# Recognizing YbeY with a nanobody

The site on the endoribonuclease YbeY posed a problem of mixed chemistry. Its strands, helices and loops set nonpolar side chains beside acidic and basic ones, so a binder had to cover greasy surface while accommodating charges that resist losing their water.

Target sequence: MIDLIARKRPPAGLRPALRASLSAAMQHFGGEEREVTVVLVGDPEIRALKLEHWGEDAATDVLSFPTWEPGDPFMPPHLGDIIISLDTAQRQAESRGHSLTREVALLASHGLTHLVGHDHPHAEGLGFEEGATGEDWQVFHDAWAAAQTGLPAGA

Starting nanobody (VHH): QVQLQESGGGLVQPGGSLRLSCAASGSIRRIIIMGWYRQDPGKGRELVALIYGGRNTDYAGSVKGRFTISRDNAKNTVYLEMSSLKPEDTAVYYCNAFIITRDRNVDQFWGQGTQVTVSS

A model of the two together, with the target as the first chain:
């Protein structure tokens, strides 16, 4: 189940598309019956969450707050929280030449992959650009491939 | 409506210890993250420590190894154990939380602050 909360009004169609996309990614990880919270915010909120003095950048596109701890043997009922900046997502969508809906779905699939216990080396972007390769990144690419099967045509 | 209430501040000698508490109450659906900030007079607030999920924590470099953040989820309460206190730790300490309310609104909440003074 996806608990989707928007502090900023997203464009029409984004909410149902994101729910379908993220559900497909959750099924890929075997977490279909689990719960995840997705929160759509602006740059000020996500910057405060990132704690500017500890991050690489002043703003970020997505943060994940897993409930699953290293060494836990079982997937918890609620996987955690994914926080996405619509402001940063909009700029990235424009730079990448695709819709805001598609960008938010990409960010959500990335966040979900972190919630289920995966990590990657730091790289610019979400690992779909030059330099973001290898097995650590492959699980993120596979999750995004699964998420795309849930997106409506043209997203 | 959500309220954060800090307690445990005070005057302590250098090298001493204090424990701060912050209890969140009100219409809370989910607390995503809790933490502590501090502010010197005439300066901006700076992060001290965060806790999220079960036990995941982050610390400012200046307090790492001396401060410990912990959380009691049953009480919606966060603690800051401060040891080896230095005069430069003197500040107003603010509790901060990113919370989803029962009406599904999402916001950051701040306490009123508690004074910590480290002086001989």
């Amino acid at each position: 189940m996806i608990d989707l909360i928007a502090r900023k009004r997203p464009p029409a169609g984004l909410r149902p598309a994101l729910r379908a996309s993220l559900s497909a990614a959750m099924q890929h990880f075997g977490g279909e019956e689990r719960e995840v919270t997705v929160v759509l915010v602006g740059d000020p909120e996500i910057r405060a969450l990132k704690l500017e003095h500890w991050g690489e950048d002043a703003a970020t596109d997505v943060l994940s707050f897993p409930t699953w701890e290293p060494g836990d043997p079982f997937m918890p009922p609620h996987l955690g929280d994914i926080i996405i900046s619509l402001d940063t997502a909009q700029r990235q969508a424009e730079s990448r030449g695709h819709s805001l809906t598609r960008e938010v779905a990409l960010l959500a699939s990335h966040g979900l992959t972190h919630l289920v216990g995966h990590d990657h080396p730091h790289a610019e972007g979400l690992g779909f650009e030059e330099g973001a390769t290898g097995e650590d990144w492959q699980v993120f690419h596979d999750a995004w491939a699964a998420a795309q099967t849930g997106l409506p045509a043209g997203a | 409506q959500v309220q954060l209430q800090e307690s445990g501040g005070g005057l302590v000698q250098p090298g001493g210890s204090l424990r701060l508490s912050c209890a969140a109450s009100g219409s809370i659906r989910r607390i995503i993250i809790m933490g502590w900030y501090r502010q010197d007079p005439g300066k901006g607030r700076e992060l001290v420590a965060l806790i999220y999920g079960g036990r995941n924590t982050d610390y400012a470099g200046s307090v790492k190894g001396r401060f410990t953040i912990s959380r009691d989820n049953a009480k919606n309460t966060v603690y800051l154990e401060m040891s080896s206190l230095k005069p430069e730790d003197t500040a107003v300490y603010y509790c901060n939380a990113f919370i989803i309310t029962r009406d599904r609104n999402v916001d950051q909440f701040w306490g009123q602050g508690t004074q910590v003074t480290v002086s001989s």

All structures and outcomes described here were computed, and none was measured. Residues are numbered sequentially along each chain, without an antibody numbering scheme. Each step mutated the parent, meaning the best design so far, and was judged against it.

## Step 1: R30F

R30F was predicted to impair binding severely. In the parent, R30 of CDR1 formed a salt bridge with target D81 and a hydrogen bond with target H78, packing against both. The mutant could not be placed reliably on YbeY, plausibly because phenylalanine supplies neither polar interaction.

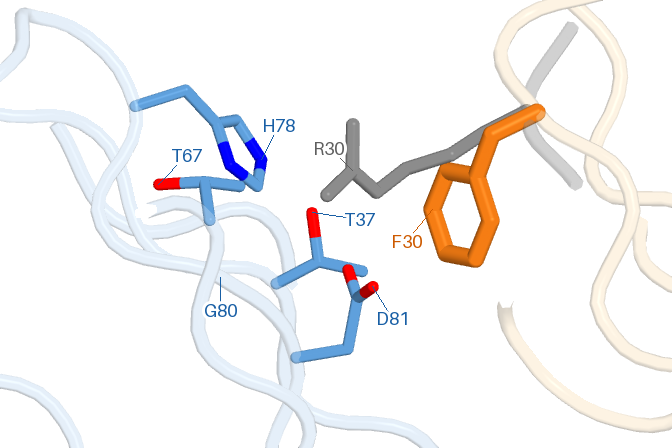
R30F near target T37, H78 and D81, with the old side chain in gray, the new one in orange and target residues in blue. Only one of the repeated predictions is pictured each time, with dashes for its possible hydrogen bonds; some don't hold up in repeat predictions, and the text doesn't count them.

## Step 2: R30G and D58N

The double mutant R30G, D58N underperformed badly in silico, and its binding mode was uncertain. Glycine removed the side chain that had engaged target H78 and D81, whereas binder D58 had only grazed target W54. Given step 1, losing the arginine was the likelier cause, although the two mutations were not separated.

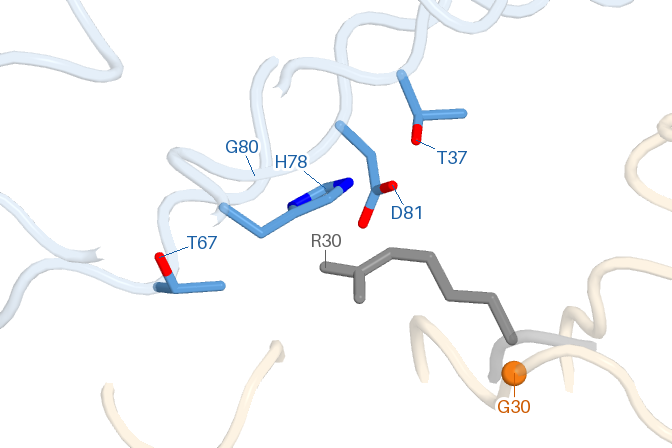
R30G, with the variant laid onto the parent's pose, near target T37, H78 and D81.

## Step 3: V106Q and D107Q

The predicted effect of V106Q with D107Q was strongly negative. V106 in CDR3 had rested against target R7 and V39 and made a backbone hydrogen bond to R7, which binder D107 merely brushed. No dependable pose emerged. A polar amide may have suited the valine's niche poorly, but the lost charge of D107 could also have mattered.

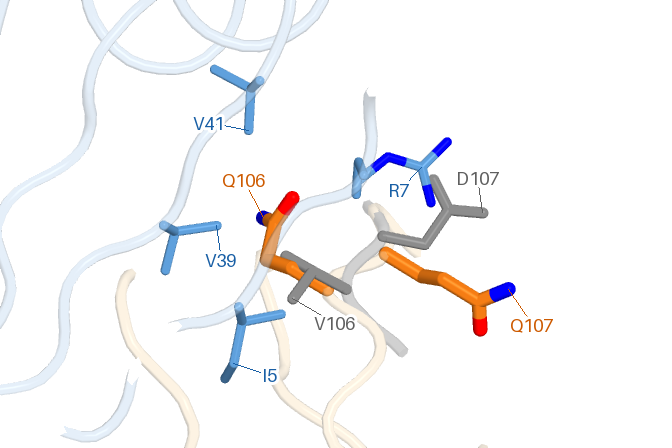
V106Q and D107Q, laid onto the parent's pose, beside target I5, R7, V39 and V41.

## Step 4: R29F

R29F underperformed the parent in silico. Binder R29 had formed a salt bridge with target D3, a pairing unavailable to a neutral ring. Its loss was a reasonable explanation, though the mutant's position was too uncertain to reveal new contacts.

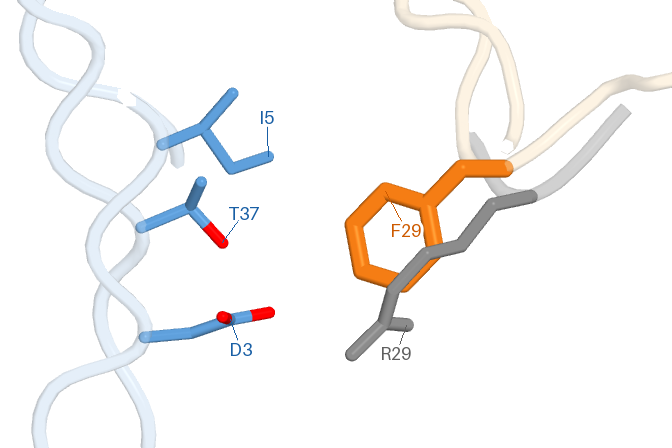
R29F near target D3, I5 and T37.

## Step 5: I32Q

With I32Q, the modelled interface deteriorated sharply. Binder I32 had packed against target F65 and D81, and the variant found no convincing pose. The position probably called for a compact nonpolar group against the aromatic ring, despite the neighboring acid.

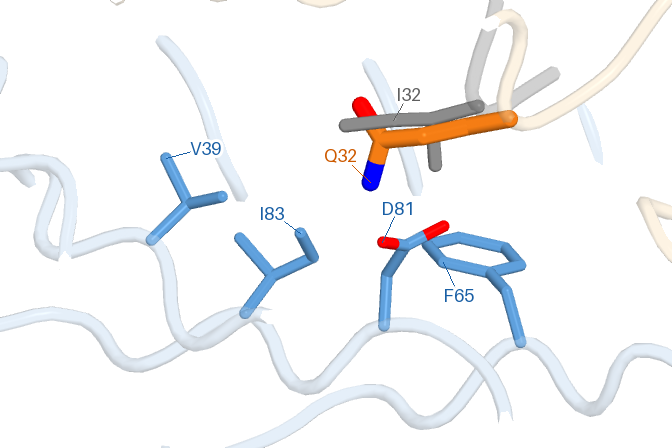
I32Q among target V39, F65, D81 and I83.

## Step 6: N56E

N56E had a negative predicted effect. N56 in CDR2 had lightly touched target P66, and glutamate kept that contact while also skimming target E69. Bringing two carboxylates together may have introduced repulsion with little packing in return.

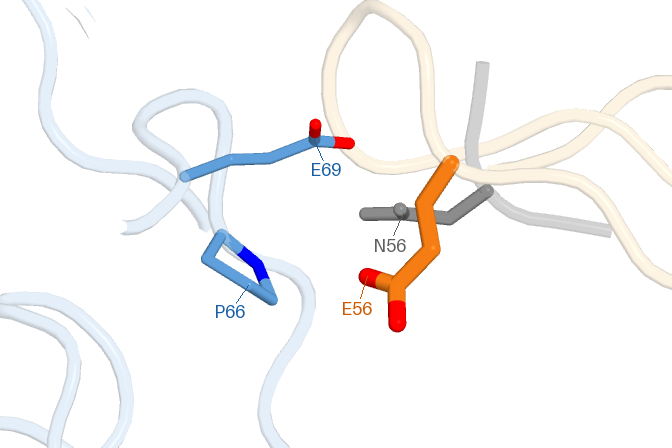
N56E beside target P66 and E69.

## Step 7: V106Y and Q108Y

Together, V106Y and Q108Y were predicted to impair binding. Binder V106 had lain against target R7 and V39, while Q108 had marginal contact with target A48. The larger rings may have crowded the interface, but without a trustworthy pose or single mutants the cause remained open. The starting design was still the parent.

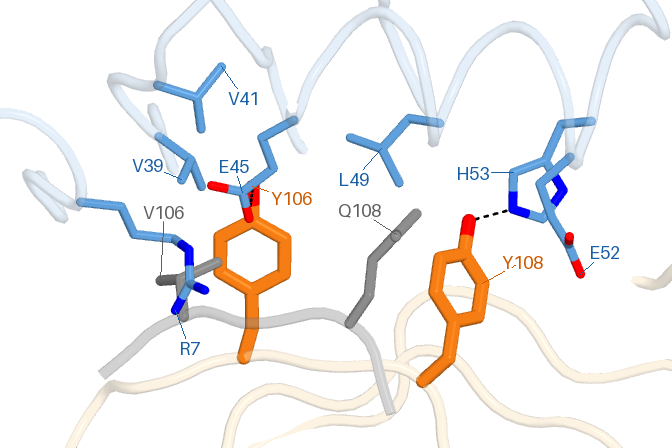
V106Y and Q108Y near target R7, V39, L49 and E52.

## Step 8: I33F and N56H

The combination of I33F and N56H outperformed the parent in silico. Binder I33 had packed only against target F65, whereas F33 also reached L49 and H53. Binder H56 turned a glancing contact with target P66 into packing against P66 and E69. Elsewhere, binder F98 gained contact with target I83, and binder Q108 with target L49.

The two rings appeared to fill space that the smaller side chains had left open, though neither could be credited alone. Both mutations were carried forward.

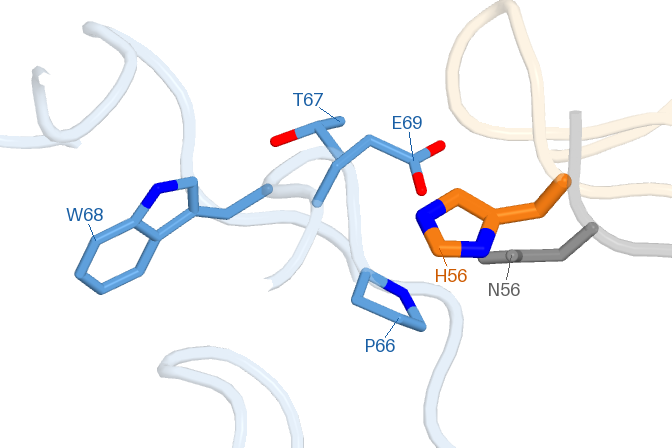
N56H alongside target P66, T67, W68 and E69.

## Step 9: Y52R

Y52R caused a large deterioration of the modelled interface. Y52 in CDR2 had packed against target W54, F65 and P66, of which arginine retained only F65. Binder H56 also lost its packing with target P66, and binder D107 lost a salt bridge with target R7. A flexible, charged chain seemed a poor substitute for a flat ring among these cyclic side chains, and it may have shifted the whole nanobody.

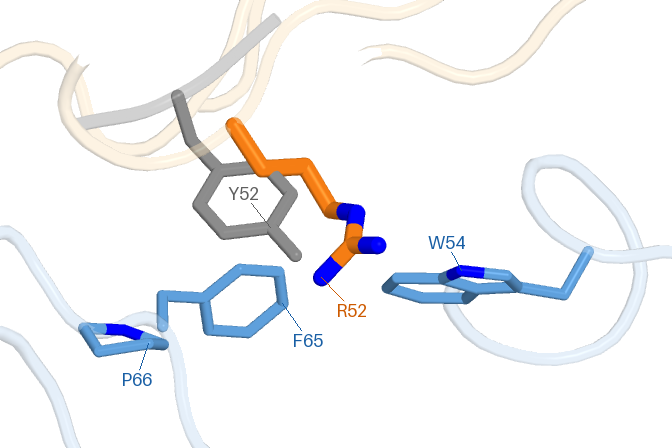
Y52R beside target W54, F65 and P66.

## Step 10: N105Y

N105Y was predicted to improve binding. N105 in CDR3 had made no persistent contact, but tyrosine formed a hydrogen bond with target R7, and binder H56 gained packing against target T67. The longer side chain may have put an idle position to use without sacrificing an existing interaction. This variant became the parent.

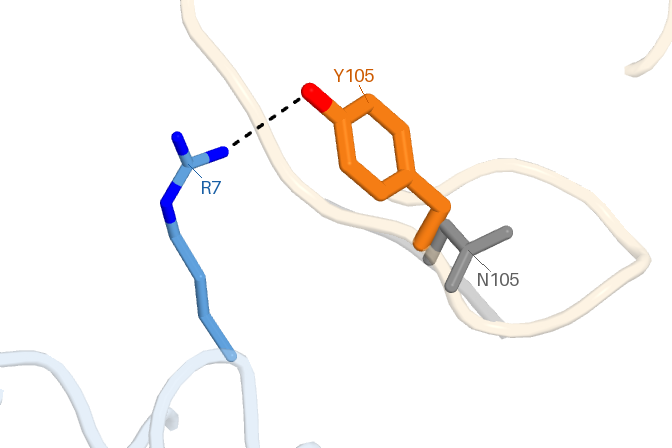
N105Y and target R7.

## Step 11: G54Q and D58H

G54Q with D58H performed about as well as the parent in silico. Binder position 54 gave up a faint contact with target E69, while position 58, previously without a stable partner, just reached target H53. Both seemed peripheral to the interface, and the parent was retained.

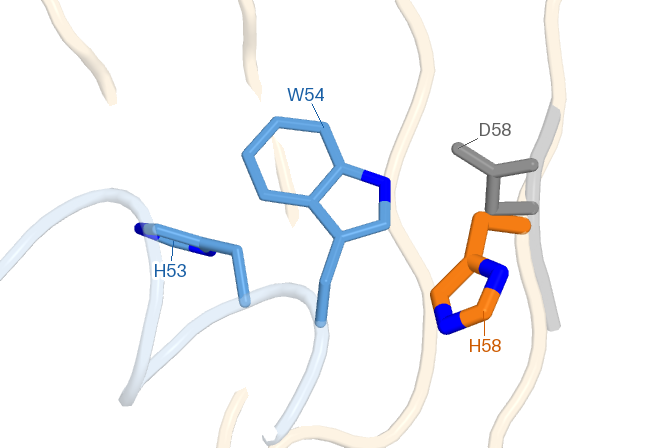
D58H near target H53 and W54.

## Step 12: R104K

The predicted effect of R104K was roughly neutral. Binder R104 had formed a salt bridge with target D3, donated a hydrogen bond to the L4 backbone and packed against I5. Lysine kept only the packing, but it also avoided the arginine's close approach to target R19. Relief of that repulsion may have offset the lost bonds. The mutation was not kept.

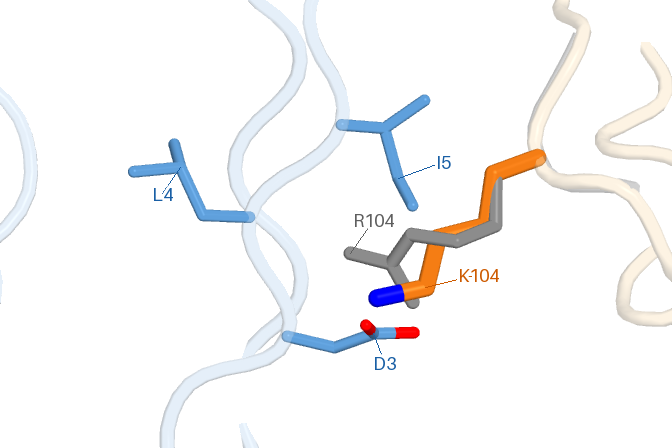
R104K beside target D3, L4 and I5.

## Step 13: R29F and Y105E

R29F combined with Y105E underperformed by a wide margin in silico. Neither new residue held a lasting contact, so the salt bridge to target D3 and the hydrogen bond to target R7 made by these positions disappeared. Binder R104 also lost its bond to the backbone of target L4, and a new hydrogen bond from binder R30 to target T37 did not compensate. R29F had been unfavorable in an earlier parent, but each mutation's share here was unresolved.

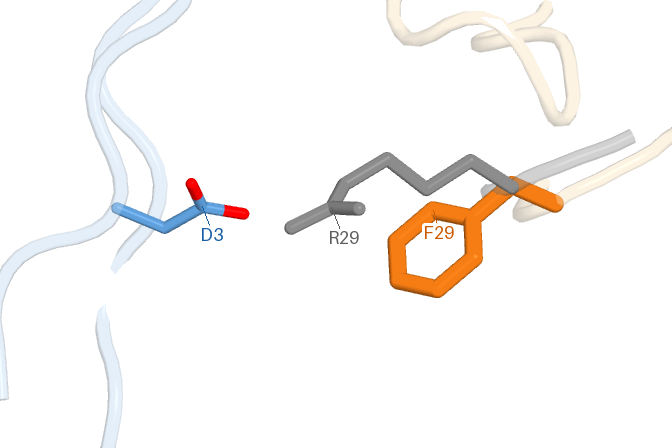
R29F and target D3.

## Step 14: G54Q

G54Q alone left predicted binding essentially unchanged and was not adopted. A light touch on target E69 became a backbone hydrogen bond, while binder Y105 lost its bond to target R7. The changes may have cancelled, or neither bond may have been worth much.

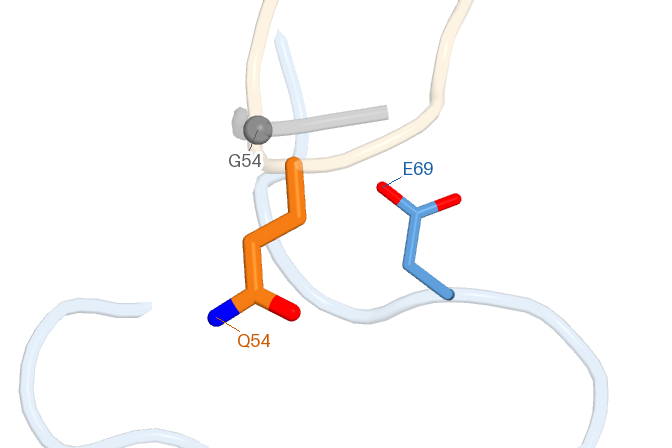
G54Q next to target E69.

## Step 15: F98Y and R104K

With F98Y and R104K, the modelled interface deteriorated. Binder Y98 packed against target L49 and I83 just as F98 had, and K104 again kept only its contact with target I5. Because R104K alone had been neutral in this parent, the result pointed to F98Y, by itself or in combination. The contacts did not explain the penalty, although placing a hydroxyl among nonpolar residues could have been costly.

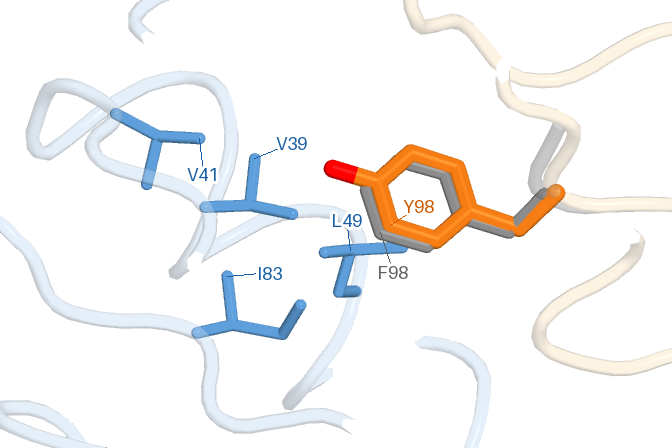
F98Y among target V39, V41, L49 and I83.

## The resulting design

The best design was that of step 10, carrying I33F, N56H and N105Y. It far outperformed the starting nanobody in silico, and its interface was predicted with confidence.

Final sequence: QVQLQESGGGLVQPGGSLRLSCAASGSIRRIIFMGWYRQDPGKGRELVALIYGGRHTDYAGSVKGRFTISRDNAKNTVYLEMSSLKPEDTAVYYCNAFIITRDRYVDQFWGQGTQVTVSS

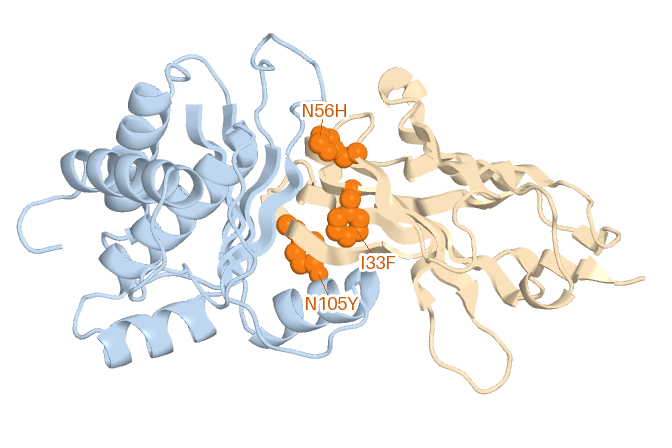
The whole final complex, with YbeY in pale blue, the nanobody in pale orange and the side chains changed by I33F, N56H and N105Y as orange spheres.

## What YbeY asked of a binder

The predictions favored a nonpolar, largely aromatic center. Binder I32, F33 and Y52 gathered around target F65, binder F98 lay against target L49 and I83, and binder V106 against target I5, R7 and V39. Variants that made these positions more polar or charged all underperformed, though some carried a second mutation.

Around that center, the predictions favored arginines facing acids: binder R30 at target D81 above all, and binder R29 at target D3. They also favored tyrosine at binder position 105, within reach of target R7, and histidine at binder position 56, tested together with F33, along target P66 to W68. Binder positions 54, 58 and 104 tolerated glutamine, histidine and lysine, respectively, without gain.

The changes to avoid, by these predictions, were removing either CDR1 arginine, adding polarity to the center, and placing an acid beside target E69.